# An antibody Fv against an ESAT-6-like protein from Amedibacillus dolichus

A glutamate stood out in the helical site on this ESAT-6-like protein from Amedibacillus dolichus, set among hydrophobic side chains and ringed by a light-chain loop of the starting antibody Fv. All structures and outcomes described here were computed rather than measured, so any effect on binding is a prediction.

Target sequence: MIIQVEPQKLEQGALRIEQQSSLYEKSYQRLLQNVEAMQKGWQGKDNQAFTAQIEGFRKDFIQMHDLMLEYAAFLRLGANLYRKTQEERTMQARRLAN

Starting Fv: VH: QVQLQQSGAELSKPGASVKMSCKASGYTISFYAMHWIKQRPGQGLEWIGYISLLRRATEYNQNFKDKATLTADKSSSTAYMELSSLTSEDSAVYYCARGDRELDYWGQGTTLTVSS VL: DIQLTQSPSSLAVSAGDNVTMSCKSSQSLPSPNGIIDALAWYQQKPGQSPKLLIYWAAIRASGVPDRFTGSGSGTDFTLTISRVQVEDLAIYYCHQYRSPWTFGGGTKLEIK

Structure prediction before any mutation:
């Protein structure tokens, strides 16, 4: 079994992850906005405990968004390396065919 | 469309204070941090600090802790930076820029001139 | 504090050339999950505010032409501009976003 990687497919995958990360960000921002609206109706110690839990979720949402973008960036770096290698092989093949 | 519109040029005297603004439109200002950046004539970019309503946090470059004060008002969608005890070294263009990490949208800049 | 050193400080090239510029960090810039590096590139044309080109070392910002490529890792990062065009005349800054945030000194690109 031969595994081949095309730089264009790595870039397409990175683009899809970037697009999904944008949708994910919009979704968790909307969720946090709804939670903020609920908090305005609460008073006292229960509000303080709920706020601390929501801050923990906020950090998790941000970390997952970062993870998506970090992975997309890794794919793009890989594509750049493969593209350079493919260009070198193509130039060698054309010289040899002549 | 995201836009950051900064207040107009300021002419101030040494020892005074100035407060400049950055009005955000096209997004909810509380969802992203607002950074402030200084650029003296012919020089590079220097980070001043940021404010984030979402994270309930402010951070300052140590060089600006006693110089700059960052605030924001969600209802007017406006971020503010106040510079105190002005000197000629504060003469620069000041940018606001949006982002939690990279700075994806920048204002047009506010020029501050401090002269006697 | 993390220092970013850009080189060269300036260069002049002909339209159509490929250009590579360097940003070196005084220490590593790991992203929160350690997969990539927390580094961005900005373009500032004369009389304009900076514009984001690249973030997370390699992701092009929306609307940035594919002739702009970010690469590198650890402490050594590069920005490559393929087939430079006249409108690419600008100063290019690298930026790291591990607190405290810092910028490189810039690389001025001129077109002959």
């Amino acid at each position: 079994m031969i595994i081949q990687v095309e730089p264009q497919k790595l870039e397409q995958g990175a683009l899809r992850i970037e697009q999904q990360s944008s949708l994910y960000e919009k979704s968790y921002q909307r969720l946090l906005q709804n939670v903020e609206a609920m908090q305005k109706g609460w008073q006292g110690k229960d509000n303080q405990a709920f706020t601390a839990q929501i801050e923990g979720f906020r950090k998790d949402f941000i970390q997952m968004h970062d993870l998506m973008l970090e992975y997309a960036a890794f794919l793009r770096l890989g594509a750049n390396l493969y593209r350079k290698t493919q260009e070198e092989r193509t130039m060698q093949a054309r010289r040899l065919a002549n | 469309q995201v836009q950051l519109q900064q207040s107009g040029a300021e002419l101030s005297k040494p020892g005074a204070s100035v407060k400049m603004s950055c009005k955000a439109s096209g997004y909810t200002i509380s969802f992203y941090a607002m950074h402030w950046i200084k650029q003296r004539p012919g020089q590079g970019l220097e980070w001043i600090g940021y404010i984030s309503l979402l994270r309930r946090a402010t951070e300052y470059n140590q060089n600006f802790k006693d110089k700059a004060t960052l605030t924001a008002d969600k209802s007017s969608s406006t971020a503010y930076m106040e510079l105190s005890s002005l000197t000629s070294e504060d003469s620069a263009v000041y940018y606001c820029a949006r982002g939690d990490r990279e700075l994806d949208y920048w204002g047009q800049g506010t020029t501050l001139t401090v002269s006697s | 504090d993390i220092q970013l050193t850009q080189s060269p400080s300036s260069l002049a090239v002909s339209a159509g050339d490929n250009v590579t510029m360097s940003c070196k960090s005084s220490q590593s810039l790991p992203s929160p999950n350690g997969i990539i590096d927390a580094l961005a590139w900005y373009q500032q044309k004369p009389g304009q505010s900076p514009k984001l080109l690249i973030y997370w070392a390699a992701i092009r910002a929306s609307g940035v032409p594919d002739r702009f490529t970010g690469s590198g890792s650890g402490t050594d990062f590069t920005l490559t501009i393929s087939r430079v065009q006249v409108e690419d005349l600008a100063i290019y800054y690298c930026h790291q976003y591990r607190s405290p945030w810092t910028f490189g000194g810039g690389t001025k690109l001129e077109i002959k």

Numbering is sequential along each chain. Antibody residues are labelled heavy or light, and unlabelled residues belong to the target.

That glutamate was Glu70, hydrogen-bonded by light CDR1. Light CDR2 lay over Ala73, Arg76 and Leu77, while the heavy loops reached Glu25, Glu55 and Asp66. Each mutant was made from, and compared with, the best design so far, called the incumbent.

## Light CDR1 around Glu70

Serine in place of light Pro32 improved predicted binding. Proline had only grazed Asp66 and Glu70, whereas serine made a backbone hydrogen bond to Glu70, plausibly using the amide hydrogen that proline lacks. The pose also shifted, so that bond may not be the whole explanation. Heavy Arg55 gained Ile62 and a salt bridge to Asp66, and light Ile59 reached Leu77. Heavy Tyr32 lost its hydrogen bond to Glu25, heavy Phe31 left Gln33, and heavy Leu54 stopped leaning on Arg58. This mutant became the incumbent.

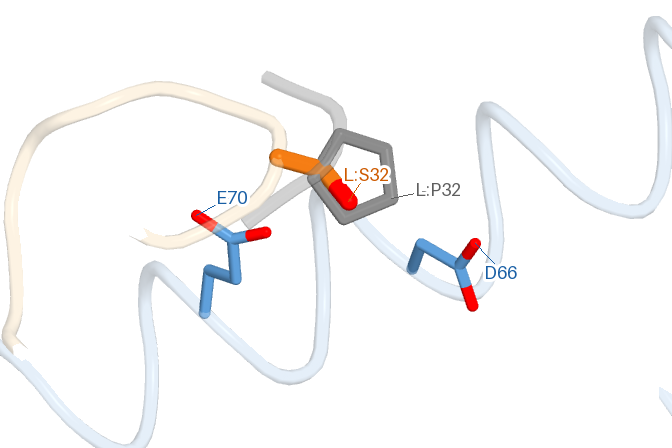
Serine (orange, new) in place of light Pro32 (gray, old), with target residues Asp66 and Glu70 in blue. These views use one predicted model apiece and draw its polar contacts as dashes; the text goes by what most predictions agree on, which may be fewer bonds.

With leucine in place of light Ile36, predicted binding was essentially unchanged. This CDR1 side chain kept touching Glu70 and traded Leu77 for Phe74, apparently an even exchange of hydrophobic partners. Isoleucine stayed.

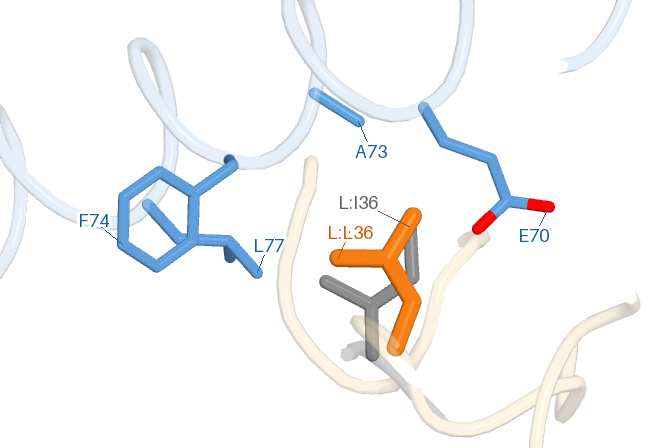
Leucine in place of light Ile36, with Glu70, Ala73, Phe74 and Leu77.

## The heavy loops, from Glu25 to Asp66

Tyrosine in place of heavy Phe31, in CDR1, performed about as well as the incumbent in silico. The ring still rested against Glu25 and Gln29 and now met Lys26 too, but the added hydroxyl found no hydrogen bond. The swap was dropped.

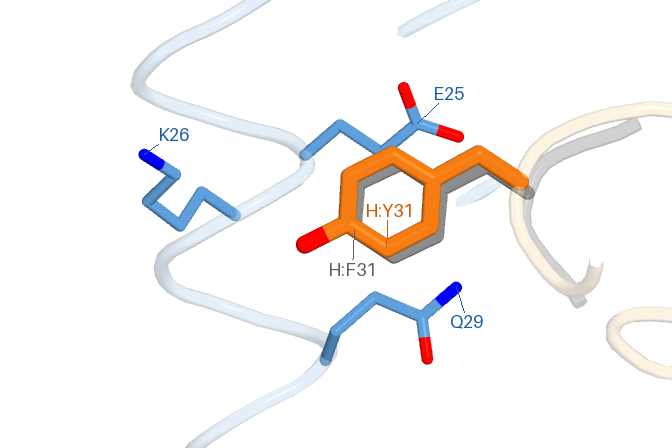
Tyrosine in place of heavy Phe31, with Glu25, Lys26 and Gln29.

Lysine in place of heavy Arg56, in CDR2, left the modelled interaction about as strong. Arginine had formed salt bridges with Glu36 and Glu55 while lying against the like-charged Arg58. Lysine kept all of this except the Glu36 bridge, which therefore seemed dispensable. Arginine was retained.

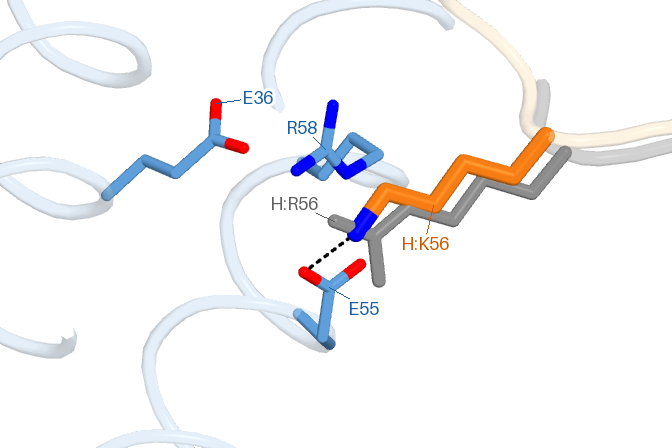
Lysine in place of heavy Arg56, with Glu36, Glu55 and Arg58.

Glutamine in place of heavy Arg56 also made no real difference to predicted binding. It hydrogen-bonded to Glu55 and still touched Arg58, while heavy Phe31 gained Tyr28 and heavy Leu54 gained Phe61. Those contacts and relief from charge repulsion may have offset the lost salt bridges. The incumbent stood.

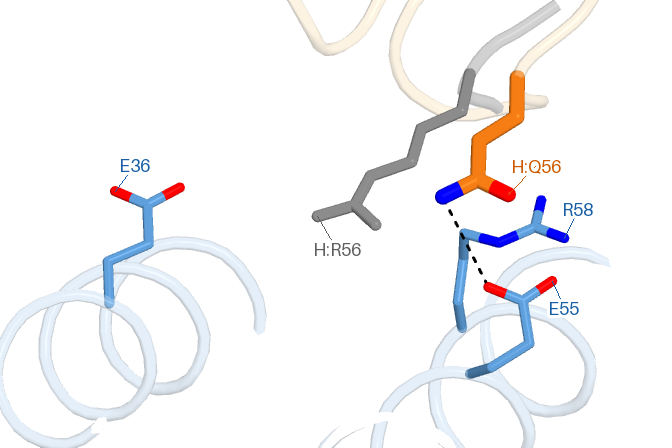
Glutamine in place of heavy Arg56, with Glu36, Glu55 and Arg58.

Phenylalanine in place of heavy Leu54, also in CDR2, was about as likely to bind, by the model. The ring kept leucine's contacts with Tyr28 and Ile62 and added Phe61, along with a backbone hydrogen bond to Arg58. The contacts did not explain why this brought no gain, and leucine remained.

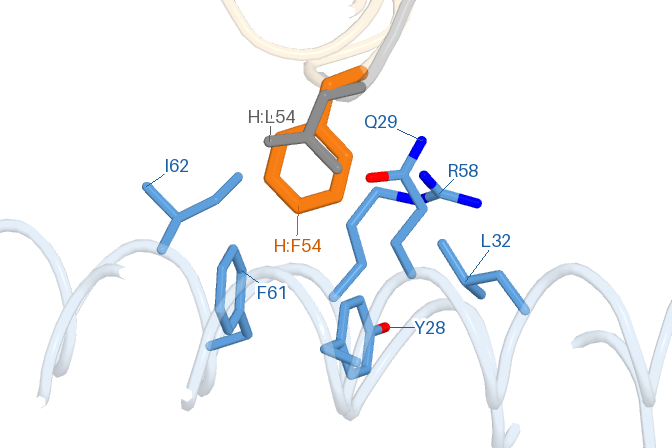
Phenylalanine in place of heavy Leu54, with Tyr28, Arg58, Phe61 and Ile62.

Glutamate in place of heavy Arg56 sharply reduced predicted binding and was discarded. The model could not place this mutant reliably, so its contacts were unknown. An acid facing Glu36 and Glu55 would be expected to repel them, even with Arg58 nearby.

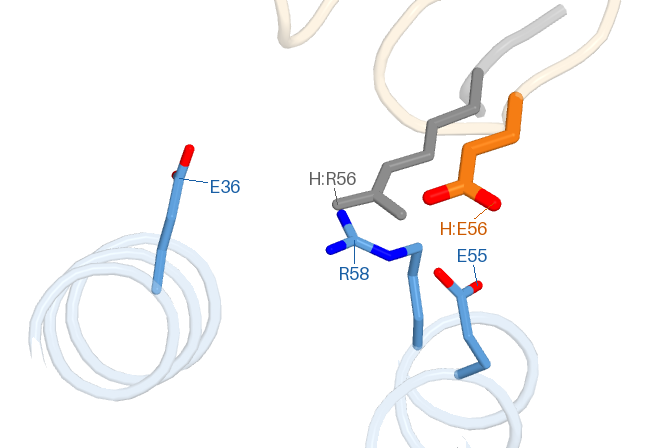
Glutamate in place of heavy Arg56, with Glu36, Glu55 and Arg58.

Leucine in place of heavy Arg56 badly underperformed in silico, again with no dependable binding geometry, and was set aside. Since neutral glutamine had been tolerated, lost charge alone could not account for this. Arginine, lysine and glutamine can all donate a hydrogen bond to Glu55, which leucine and charged glutamate cannot, so a donor was the likely requirement.

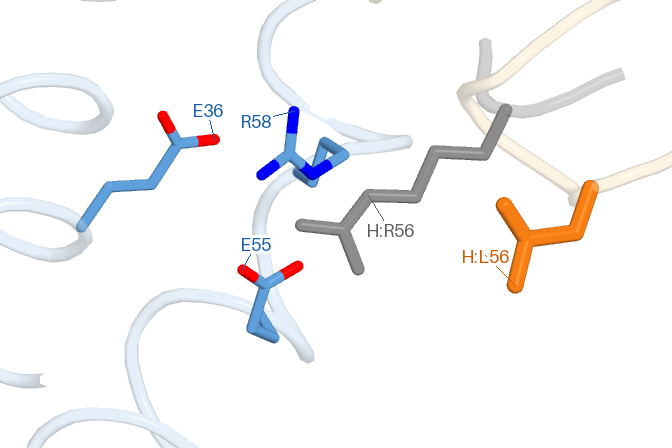
Leucine in place of heavy Arg56, with Glu36, Glu55 and Arg58.

Isoleucine in place of heavy Arg55, next door, made the Fv far less likely to bind, by the model. Arginine had lain along Ile62 and paired with Asp66; the mutant's placement was too uncertain to read. A short, branched hydrocarbon could not replace that salt bridge, a probable cause of the decline. Arginine stayed.

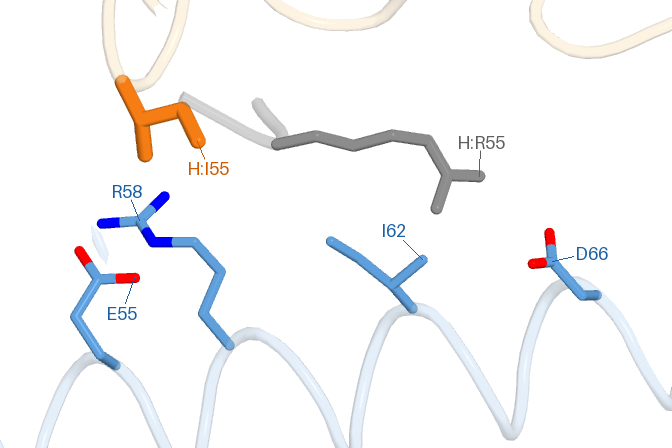
Isoleucine in place of heavy Arg55, laid onto the earlier design's pose, with Glu55, Arg58, Ile62 and Asp66.

With arginine in place of heavy Tyr32, the modelled interaction got stronger. Since the pose shift, this CDR1 tyrosine had held no lasting contact with the target. Arginine formed a salt bridge with Glu25, its length and charge apparently suiting that acid. The swap joined light Ser32 in the new incumbent.

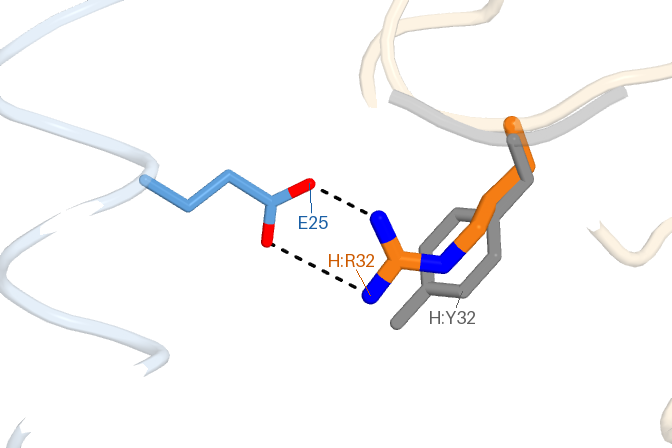
Arginine in place of heavy Tyr32, with Glu25.

## The light loops, from Leu67 to Asn80

Leucine in place of light Asn33 left predicted binding about where it was. It kept the contacts with Leu67 and Glu70 and the backbone hydrogen bond to Glu70, giving up asparagine's side-chain bond. Light Ile35 came against Glu70 as light Trp56 left it. The backbone seemed to matter more here than the side chain, and the swap was not kept.

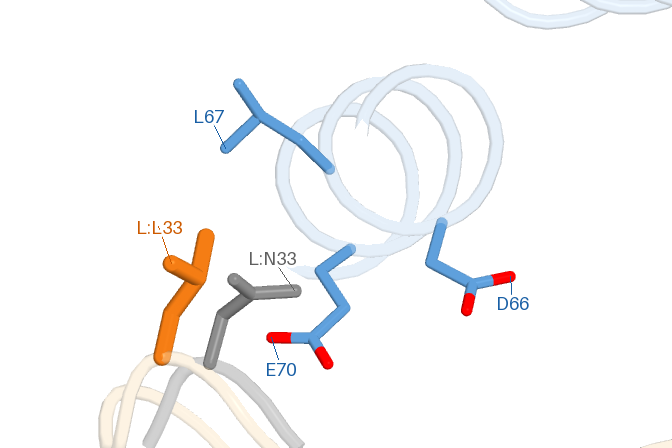
Leucine in place of light Asn33, with Asp66, Leu67 and Glu70.

Valine in place of light Ile59, in CDR2, weakened the modelled interaction. One carbon shorter, it still touched Ala73 and Arg76 but fell short of Leu77, suggesting that hydrophobic reach mattered. Elsewhere, heavy Phe31 lost Glu25, and light Ser32 bonded to Glu70 through its side chain instead of its backbone. Isoleucine was retained.

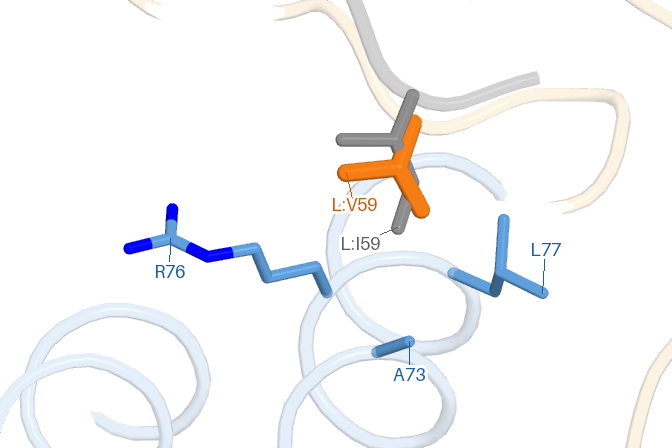
Valine in place of light Ile59, with Ala73, Arg76 and Leu77.

Serine in place of light Ala58 underperformed the incumbent in silico and was rejected. Alanine's backbone had hydrogen-bonded to Asn80; serine lost that bond and merely brushed Leu77, and heavy Phe31 again left Glu25. A hydroxyl beside hydrophobic Leu77 may have unsettled this part of CDR2.

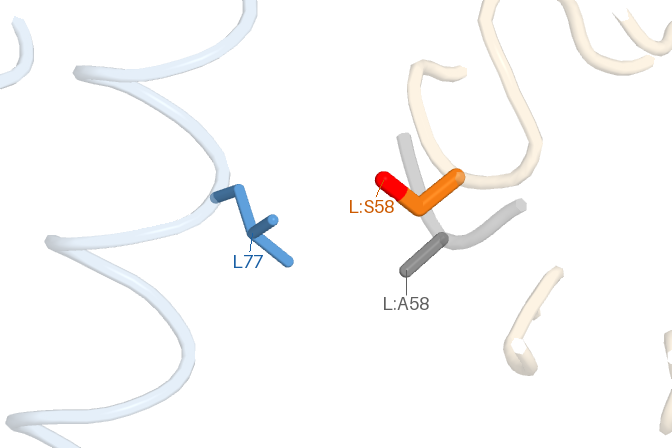
Serine in place of light Ala58, with Leu77.

## Around Tyr28, Glu70 and Glu25

Tyrosine in place of heavy Leu54 reduced predicted binding. It kept Ile62 and the backbone hydrogen bond to Arg58 that leucine made in this incumbent, but exchanged Tyr28 for Gln29. Phenylalanine had been tolerated in an earlier background, so the hydroxyl, more than the ring, probably suited this hydrophobic patch poorly. Leucine stayed.

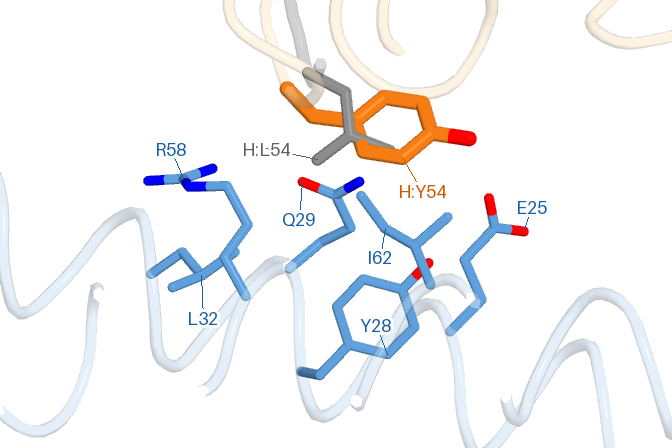
Tyrosine in place of heavy Leu54, with Tyr28, Gln29, Arg58 and Ile62.

Glutamine in place of light Ser31 had no clear effect on predicted binding. Serine had touched and hydrogen-bonded to Glu70, whereas glutamine made no persistent contact. Light Ser32 also lost its backbone bond to Glu70, and light Asn33 lost Leu67 and its side-chain bond to Glu70. Why these losses cost so little was not evident from the contacts. The incumbent was kept.

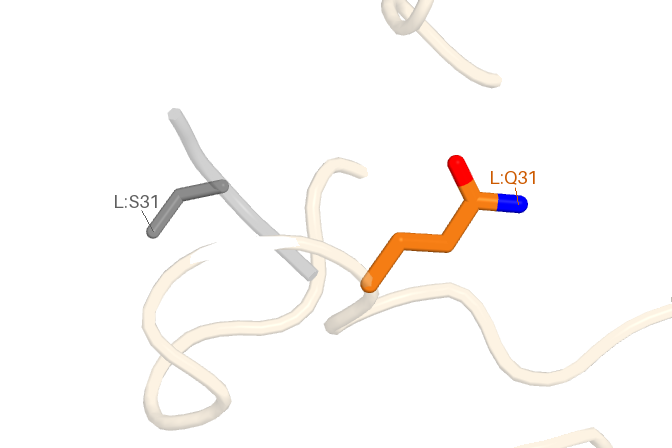
Glutamine in place of light Ser31, with the old binder laid onto the new pose and no target residue near enough to draw.

Asparagine in place of heavy Arg32 made binding less likely, by the model. The Glu25 salt bridge vanished, and the short, neutral amide found no stable partner, much like the earlier tyrosine. This supported the inference that the position needed a long, positive side chain, and arginine remained.

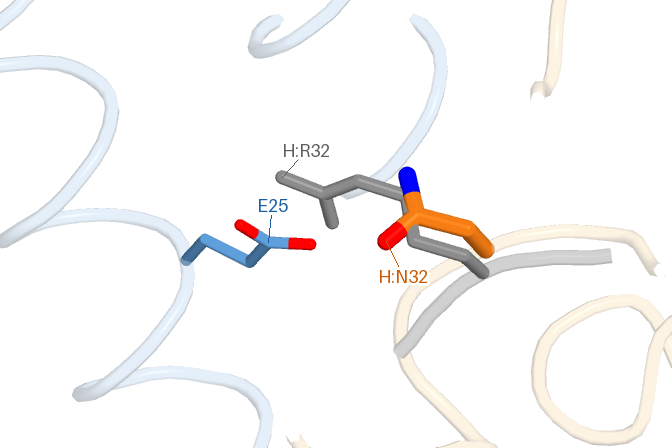
Asparagine in place of heavy Arg32, with Glu25.

Aspartate in place of heavy Thr28, in CDR1, outperformed the incumbent in silico. Threonine had not engaged the target steadily, and aspartate only skimmed Gln29, so direct contact explained little. Nearby, however, heavy Phe31 gained Tyr28, Leu32 and Phe61, while light Ser31 lay less closely against Glu70 but kept its hydrogen bond. The swap may have worked indirectly, by seating the phenylalanine in the hydrophobic patch. It was carried forward.

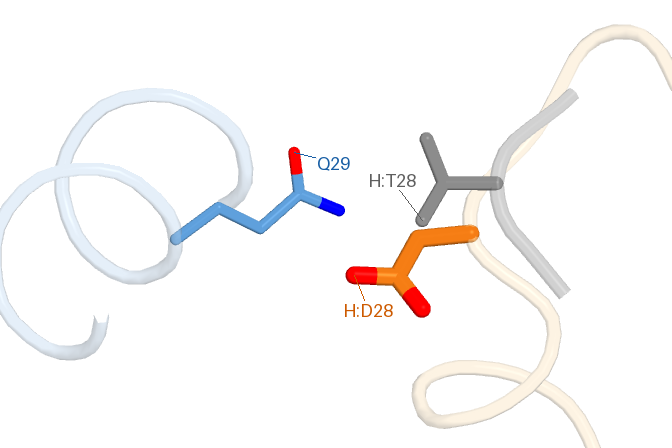
Aspartate in place of heavy Thr28, with Gln29.

## The whole interface

That mutant was the best design overall, combining light Ser32, heavy Arg32 and heavy Asp28. Its predicted binding was far better than that of the starting Fv, though the modelled interface was only moderately confident.

Final Fv: VH: QVQLQQSGAELSKPGASVKMSCKASGYDISFRAMHWIKQRPGQGLEWIGYISLLRRATEYNQNFKDKATLTADKSSSTAYMELSSLTSEDSAVYYCARGDRELDYWGQGTTLTVSS VL: DIQLTQSPSSLAVSAGDNVTMSCKSSQSLPSSNGIIDALAWYQQKPGQSPKLLIYWAAIRASGVPDRFTGSGSGTDFTLTISRVQVEDLAIYYCHQYRSPWTFGGGTKLEIK

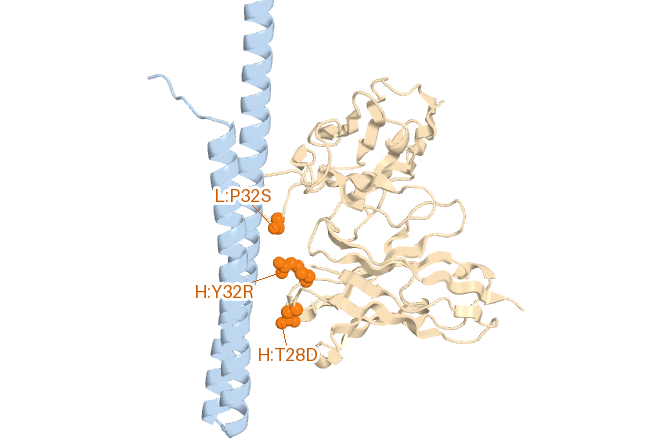
The final complex, with the target pale blue, the binder pale orange and the side chains that differ from the start as orange spheres.

On the heavy chain, the predictions favored meeting the target's acids with arginine at position 32 for Glu25, arginine at 55 for Asp66, and a hydrogen-bond donor (arginine, lysine or glutamine) at 56 for Glu55. Heavy Arg101, never varied, bridged Asp66 and Glu70. The patch formed by Tyr28, Leu32, Phe61 and Ile62 suited an aromatic ring at heavy 31 and leucine or phenylalanine at heavy 54, with aspartate at heavy 28 apparently helping indirectly.

On the light chain, they favored serine over proline at 32, offering its backbone to Glu70, though individual bonds to that glutamate could be spared. The surface from Ala73 to Asn80 suited isoleucine or leucine at light 36, alanine at light 58 and the full reach of isoleucine at light 59.

The predictions weighed most strongly against glutamate or leucine at heavy 56 and isoleucine at heavy 55. They also disfavored a neutral side chain at heavy 32, an added hydroxyl at heavy 54 or light 58, and a shorter side chain at light 59.